# Designing a minibinder for a Pseudonocardia DUF222 domain-containing protein

The target is a DUF222 domain-containing protein from Pseudonocardia, and the starting design is a 71-residue minibinder.

Target sequence: MSSVLMHLDEALERVIRLRERLLADPFAEARAERLALLFESEARAWSQLFELTRLRPVWRAALAAELLARQQAARWRERAAVERAIRVHPPEDVSAVRSLAHIGQG

Starting design: SLEERLERLKQEIQEAIKEIDEAEDAVEEADGDDRRAAEKDADRKFENLKRLVRAERKSAAALEREKEDSD

Computed backbone of the complex, before any changes:
């Protein structure tokens, strides 16, 4: 029993530390995708704690933390999808601006 | 719709949390056989909260898949 809780605590500490490092680094590679995965991992750890304990302050905190982590994971997944779309389909305005620059030289 | 179902589940979760708070207060006020009965009631309410949370997790995941498919 206590070893499962100790492993969950260590996993949460590690995941929270890594997500905070990525949040502090706006230039990190694949930042949105990695943050989404980290928040998903955090949510799973909180859900496991929620399932394992009857201690009122612990399960209340675990449930709230899970829901917040899932919300953040969804936000970062949406951002990752937008960033993937931009990489595949660059905005049309970039091409229009280049065409106008050519005309302006004539 | 999945969005309406999800909102209803979130409301039921909040209500279930209140019911657990009340059940735990009843445990603190009871003694002997009454406390044991109150503890069983609180356990049953906690299992109901777990059921609602699991249902909410499934509904939220289904909504996320629906949003991605409509992109």

The binder lays two helices against a mostly helical site. Its I17, I20, F46, L49 and V53 cover a hydrophobic patch formed by target F50, W59 and L63. Around the patch, acidic binder residues pair with target R54, R56, R60, R70 and R77, while basic ones meet target E51 and E66.

All structures and outcomes here come from computer models, not measurements. Each round changes the baseline, the best design so far.

## Round 1

Problem: Binder E47 forms a salt bridge with target R54. Binder K50, also near that arginine, packs against target F50 and E51 and hydrogen-bonds to the latter's backbone. Is E47Y + K50N predicted to hurt binding?

Solution: Yes, predicted binding suffers. Y47 makes no lasting contact, and N50 only grazes target F50 and E51. Either the lost charge pair or the shorter reach could be responsible.

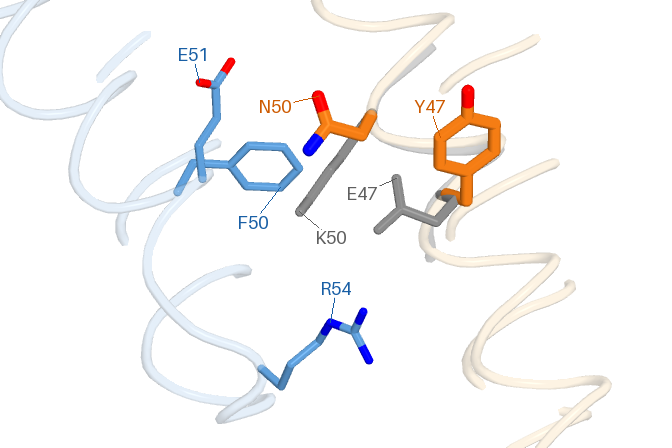
E47Y + K50N near target F50, E51 and R54, with old side chains gray, new ones orange and target residues blue. Only one of the repeated predictions is pictured each time, with dashes for its possible hydrogen bonds; the description keeps to bonds found in a majority of the models.

## Round 2

Problem: Binder E47 pairs with target R54, while binder E64 pairs with target R77 but lies near target E78. How does E47D + E64Q compare with the baseline in predicted affinity?

Solution: It outperforms the baseline and replaces it. D47 keeps the salt bridge, and Q64 packs against and hydrogen-bonds to target R77. A neutral amide may avoid repulsion from target E78, though neither change is tested alone.

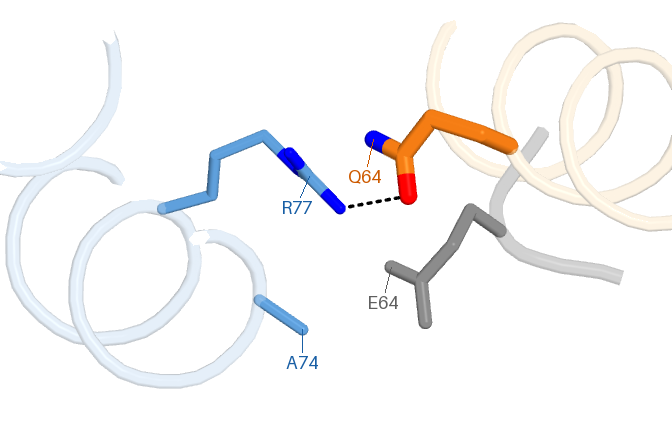
E64Q beside target A74 and R77.

## Round 3

Problem: Binder E68 only brushes target R77. True or false: E68A boosts predicted affinity.

Solution: False; it stays about level, and the baseline stands. A68 makes no steady contact, and the glutamate apparently contributes little.

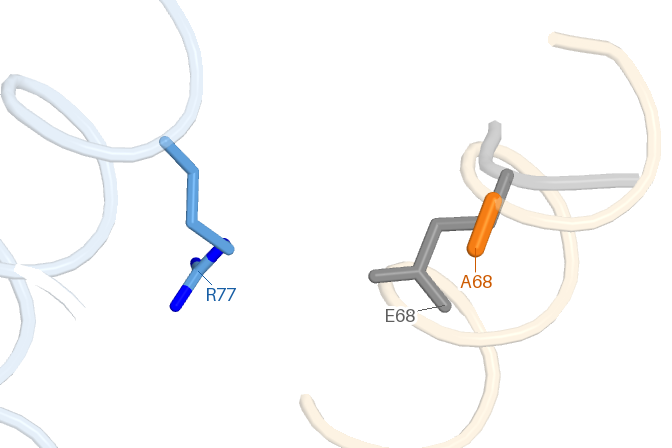
E68A beside target R77.

## Round 4

Problem: Binder D43 holds target R54 through a salt bridge and a hydrogen bond from its own backbone. Is the D43N version expected to be a better binder?

Solution: No, they are on par, so D43 stays. N43 scarcely reaches the arginine, suggesting that this bridge is dispensable, perhaps because binder D47 offers another.

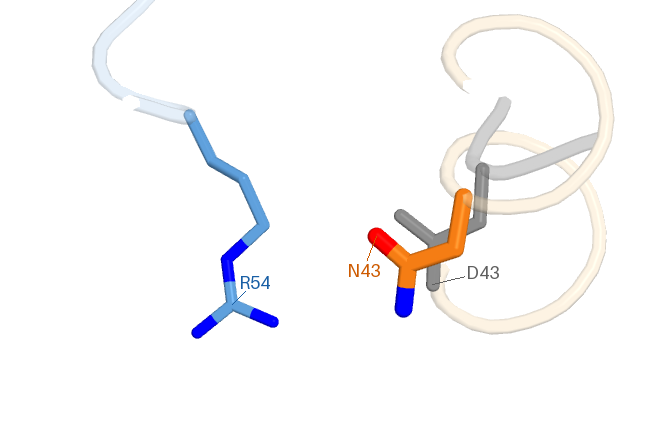
D43N beside target R54.

## Round 5

Problem: In the baseline, E24 on the binder's first helix only grazes target R56. True or false: E24Y changes predicted binding very little.

Solution: False; it improves, and Y24 is carried forward. The ring packs against target R56, and binder K50 gains packing on target E51. An aromatic face probably suits the arginine's flat, charged tip and long stem.

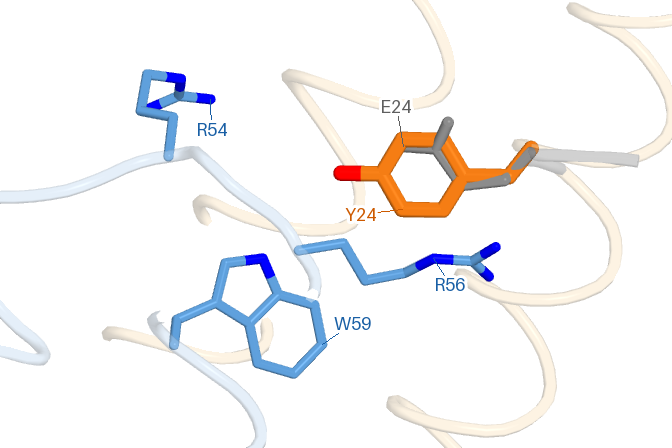
E24Y among target R54, R56 and W59.

## Round 6

Problem: Binder I20 rests on target W59. Binder R57 packs against target S47 and bridges target E51 and E66. Does I20G + R57W raise, lower or preserve predicted binding?

Solution: It lowers it sharply and is rejected. The model cannot place this binder reliably, so its contacts are unknown. Removing both a hydrophobic side chain and a doubly paired charge plausibly explains the fall.

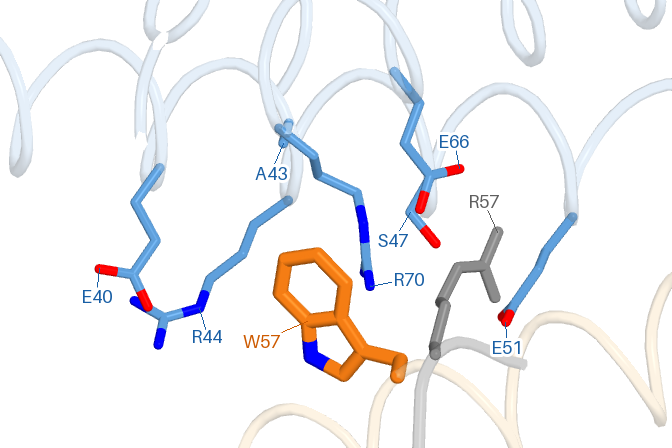
R57W among target E40, A43, R44, S47, E51, E66 and R70.

## Round 7

Problem: Binder D43 still has its salt bridge and backbone hydrogen bond to target R54. Does D43H hurt predicted binding?

Solution: Yes, it suffers, although H43 packs against the arginine and hydrogen-bonds to it. Since neutral asparagine is tolerated, the bulkier ring is a likelier cause than the missing charge.

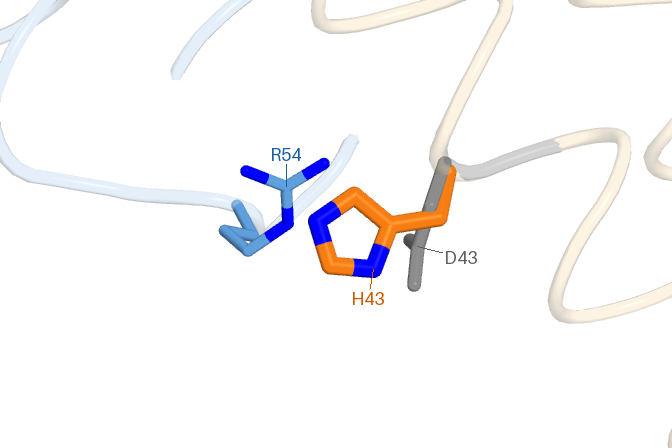
D43H beside target R54.

## Round 8

Problem: Binder I17 now lightly touches target R60 and L63, and binder R54 forms a salt bridge with target E51. How does I17G + R54N compare in predicted affinity?

Solution: It falls far short of the baseline. G17 just grazes target W59, and N54 has no steady partner. Binder Y24 gains a hydrogen bond to the backbone of target R54, while binder D43 loses its backbone bond to that residue. The broken salt bridge may matter, as may glycine's tendency to loosen a helix.

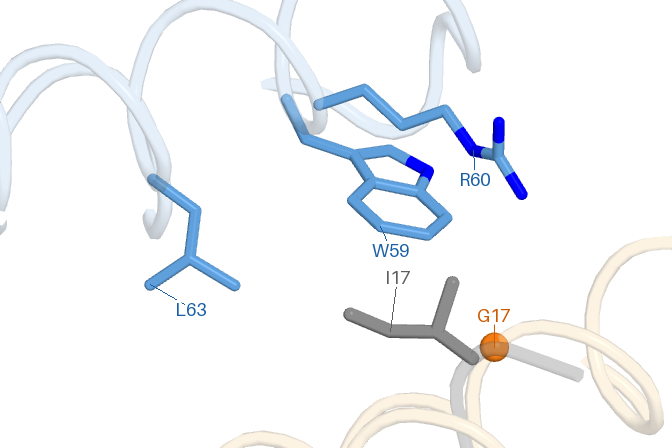
I17G near target W59, R60 and L63.

## Round 9

Problem: D71, in the binder's tail, has no lasting target contact. True or false: D71W boosts predicted affinity.

Solution: False; it stays roughly level, so D71 remains. W71 packs against target R77, E78 and A81, and binder E68 gains a salt bridge to target R77. Contacts from a flexible end may be too loose to pay off.

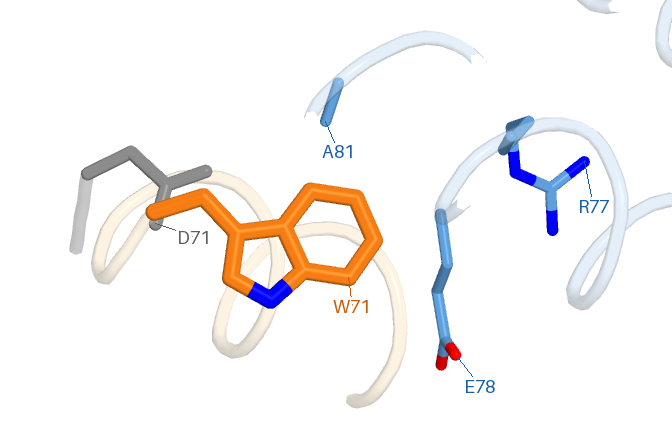
D71W near target R77, E78 and A81, with the old binder superimposed on the new pose.

## Round 10

Problem: Binder Y24 lies against target R56, while binder R57 touches target S47 and bridges target E51 and E66. Is Y24V + R57K predicted to be a better binder?

Solution: No, it is a much poorer one, with no trustworthy placement on the target. Valine lacks the broad ring, and lysine may span two glutamates less well than arginine, but their effects cannot be separated.

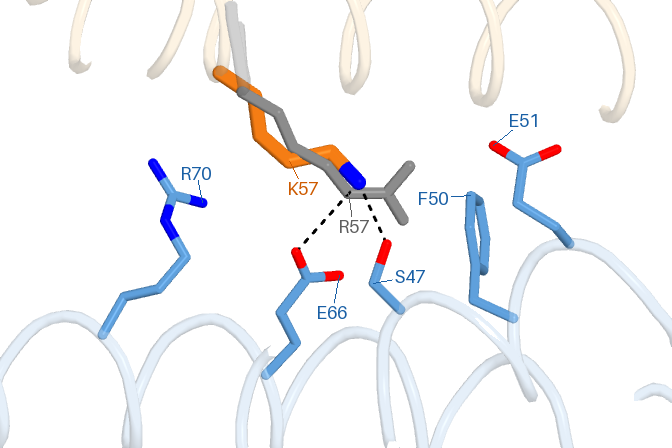
R57K among target S47, F50, E51, E66 and R70.

## Round 11

Problem: Binder F46 packs against target F50, R54 and W59, and binder E56 pairs with target R70. True or false: F46S + E56D changes predicted binding very little.

Solution: False; it deteriorates. D56 keeps the salt bridge and binder I17 gains packing on target W59, but S46 only skims target R54. Lost hydrophobic cover is the likelier cause, though the shorter acid may contribute.

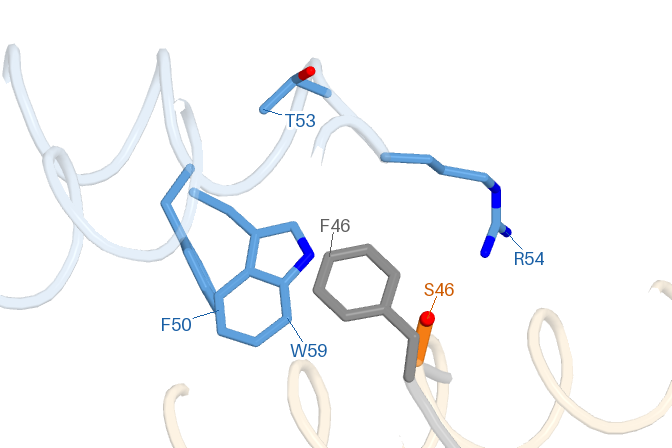
F46S near target F50, T53, R54 and W59.

## Round 12

Problem: Binder D21 bridges target R56 and R60, and binder E56 pairs with target R70. Does D21H + E56I raise, lower or preserve predicted binding?

Solution: It lowers it greatly, and the binder's position becomes uncertain. Both changes remove acids facing arginines, which probably costs too much charge complementarity.

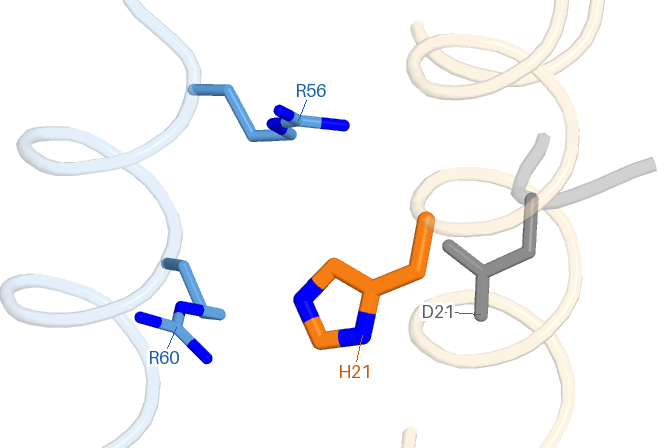
D21H beside target R56 and R60.

## Round 13

Problem: Binder K50 packs against target F50 and E51, bonding to the latter's backbone, while binder E56 pairs with target R70. Is K50D + E56M expected to hurt binding?

Solution: Yes, severely, and no dependable pose emerges. Aspartate would bring negative charge near target E51, and methionine cannot form a salt bridge; either could be to blame.

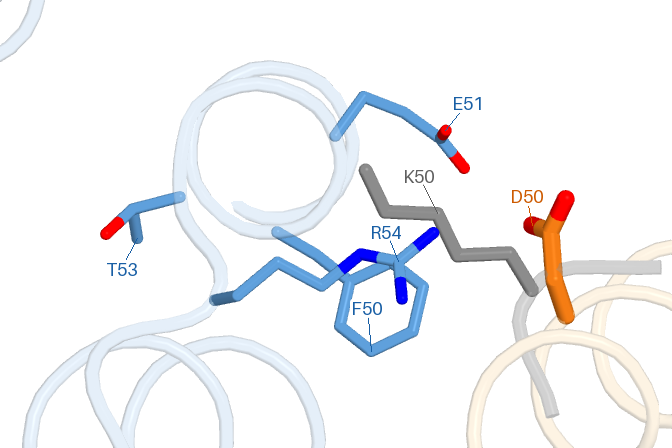
K50D among target F50, E51, T53 and R54.

## Round 14

Problem: Binder I20 packs against target W59. How does I20V, one carbon smaller, compare in predicted affinity?

Solution: It falls far short of the baseline. V20 still packs against the tryptophan, while binder D43 loses its backbone bond to target R54. The fit may shift subtly, but the contacts do not explain so large a drop.

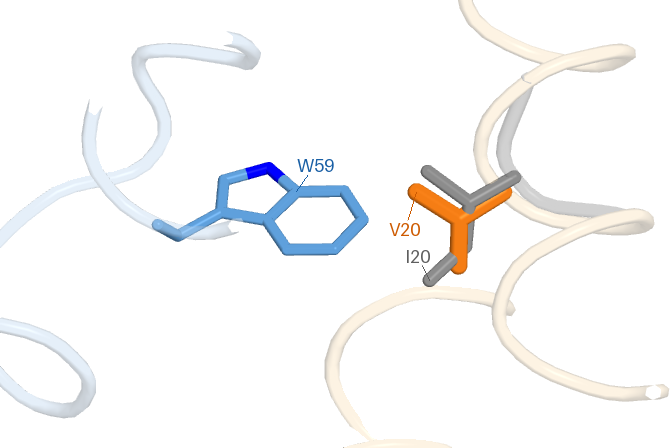
I20V beside target W59, with the old binder superimposed on the new pose.

## Round 15

Problem: Binder Q64 packs against and hydrogen-bonds to target R77. True or false: Q64P boosts predicted affinity.

Solution: False; it goes down. P64 has no stable target contact, and proline may also distort the binder's second helix.

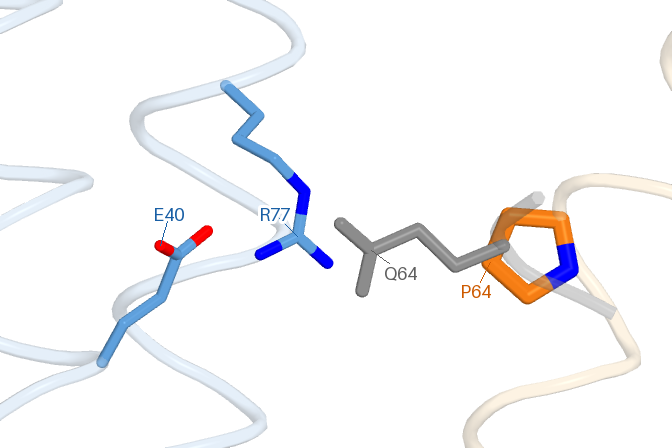
Q64P near target E40 and R77.

## Round 16

Problem: Binder I20 rests on target W59, and binder Q64 packs against and bonds to target R77. Is I20T + Q64K expected to bind better?

Solution: No, it is poorer. T20 and K64 keep their packing partners, and K64 pairs with target E40. Binder I17, D21 and Y24 gain contacts, while D43 loses its backbone bond. A polar group against tryptophan, or lysine beside arginine, may be unfavorable. Why the loss is smaller than with I20V is unclear.

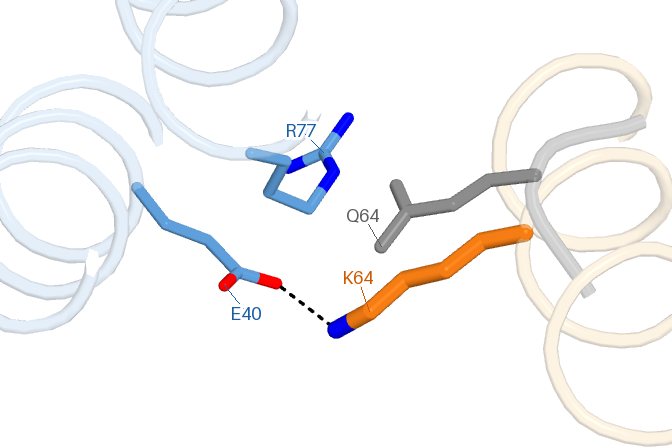
Q64K near target E40 and R77.

## Round 17

Problem: Binder F46 lies against target F50, R54 and W59. True or false: F46L changes predicted binding very little.

Solution: False; it improves, giving a new baseline. L46 packs against target R54 and W59 but no longer target F50, while binder K50 gains hydrogen bonds to the backbone of target F50 and T53. Leucine seems to preserve hydrophobic cover while making room for the lysine.

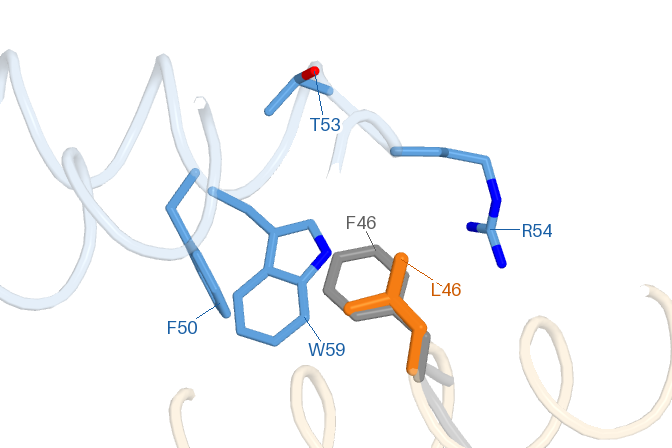
F46L among target F50, T53, R54 and W59.

## Round 18

Problem: Binder L46 packs against target R54 and W59, and binder E56 pairs with target R70. Does L46R + E56D raise, lower or preserve predicted binding?

Solution: It lowers it sharply. D56 keeps its bridge, and R46 keeps the packing and bonds to the backbone of target F50 and T53, but sits near the like charge of target R54. Despite small gains elsewhere, binder D47 loses its bridge to that arginine, and binder D43 and K50 each lose a hydrogen bond. The added positive charge is the likely culprit, though E56D is never isolated.

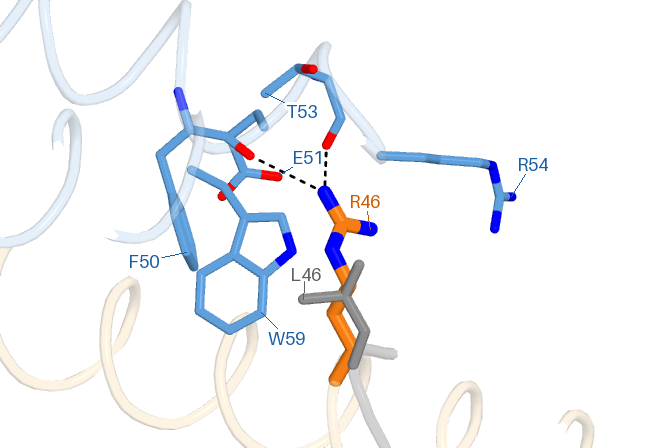
L46R among target F50, E51, T53, R54 and W59.

## What the target wants

The best design, from round 17, carries E24Y + F46L + E47D + E64Q. It is predicted to bind far better than the start, with a confidently modelled interface.

Final design: SLEERLERLKQEIQEAIKEIDEAYDAVEEADGDDRRAAEKDADRKLDNLKRLVRAERKSAAALQREKEDSD

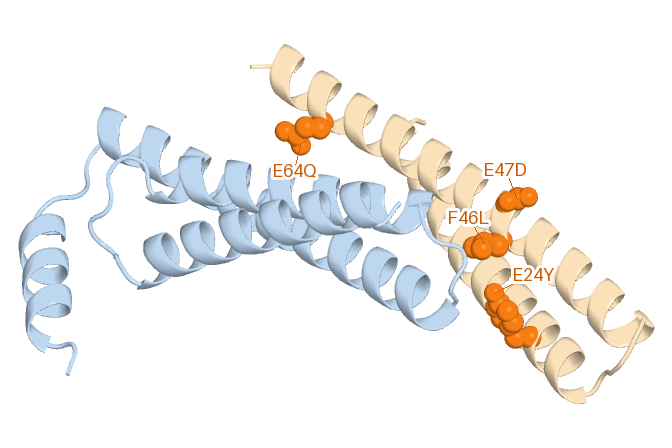
The final complex, with the target pale blue, the binder pale orange and side chains that differ from the start as orange spheres.

The predictions favor a closely fitted hydrophobic center. Over target W59, the binder does best with isoleucine at 20 and leucine at 46. Binder L49 and V53, never varied, cover target F50 and L63. Binder K50 reaches the target's backbone, an aromatic Y24 suits target R56, and a neutral Q64 suits target R77.

Around this center they favor matched charges: binder D21, D47 and E56 facing target arginines, and binder R54 and R57 facing target glutamates. That evidence, like the evidence for K50, comes from paired changes, so individual contributions remain uncertain.

They argue against shrinking binder I20, against serine or arginine at 46, histidine at 43 and proline at 64, and against stripping away several salt bridges at once. The changes tried at binder positions 68 and 71 make little predicted difference.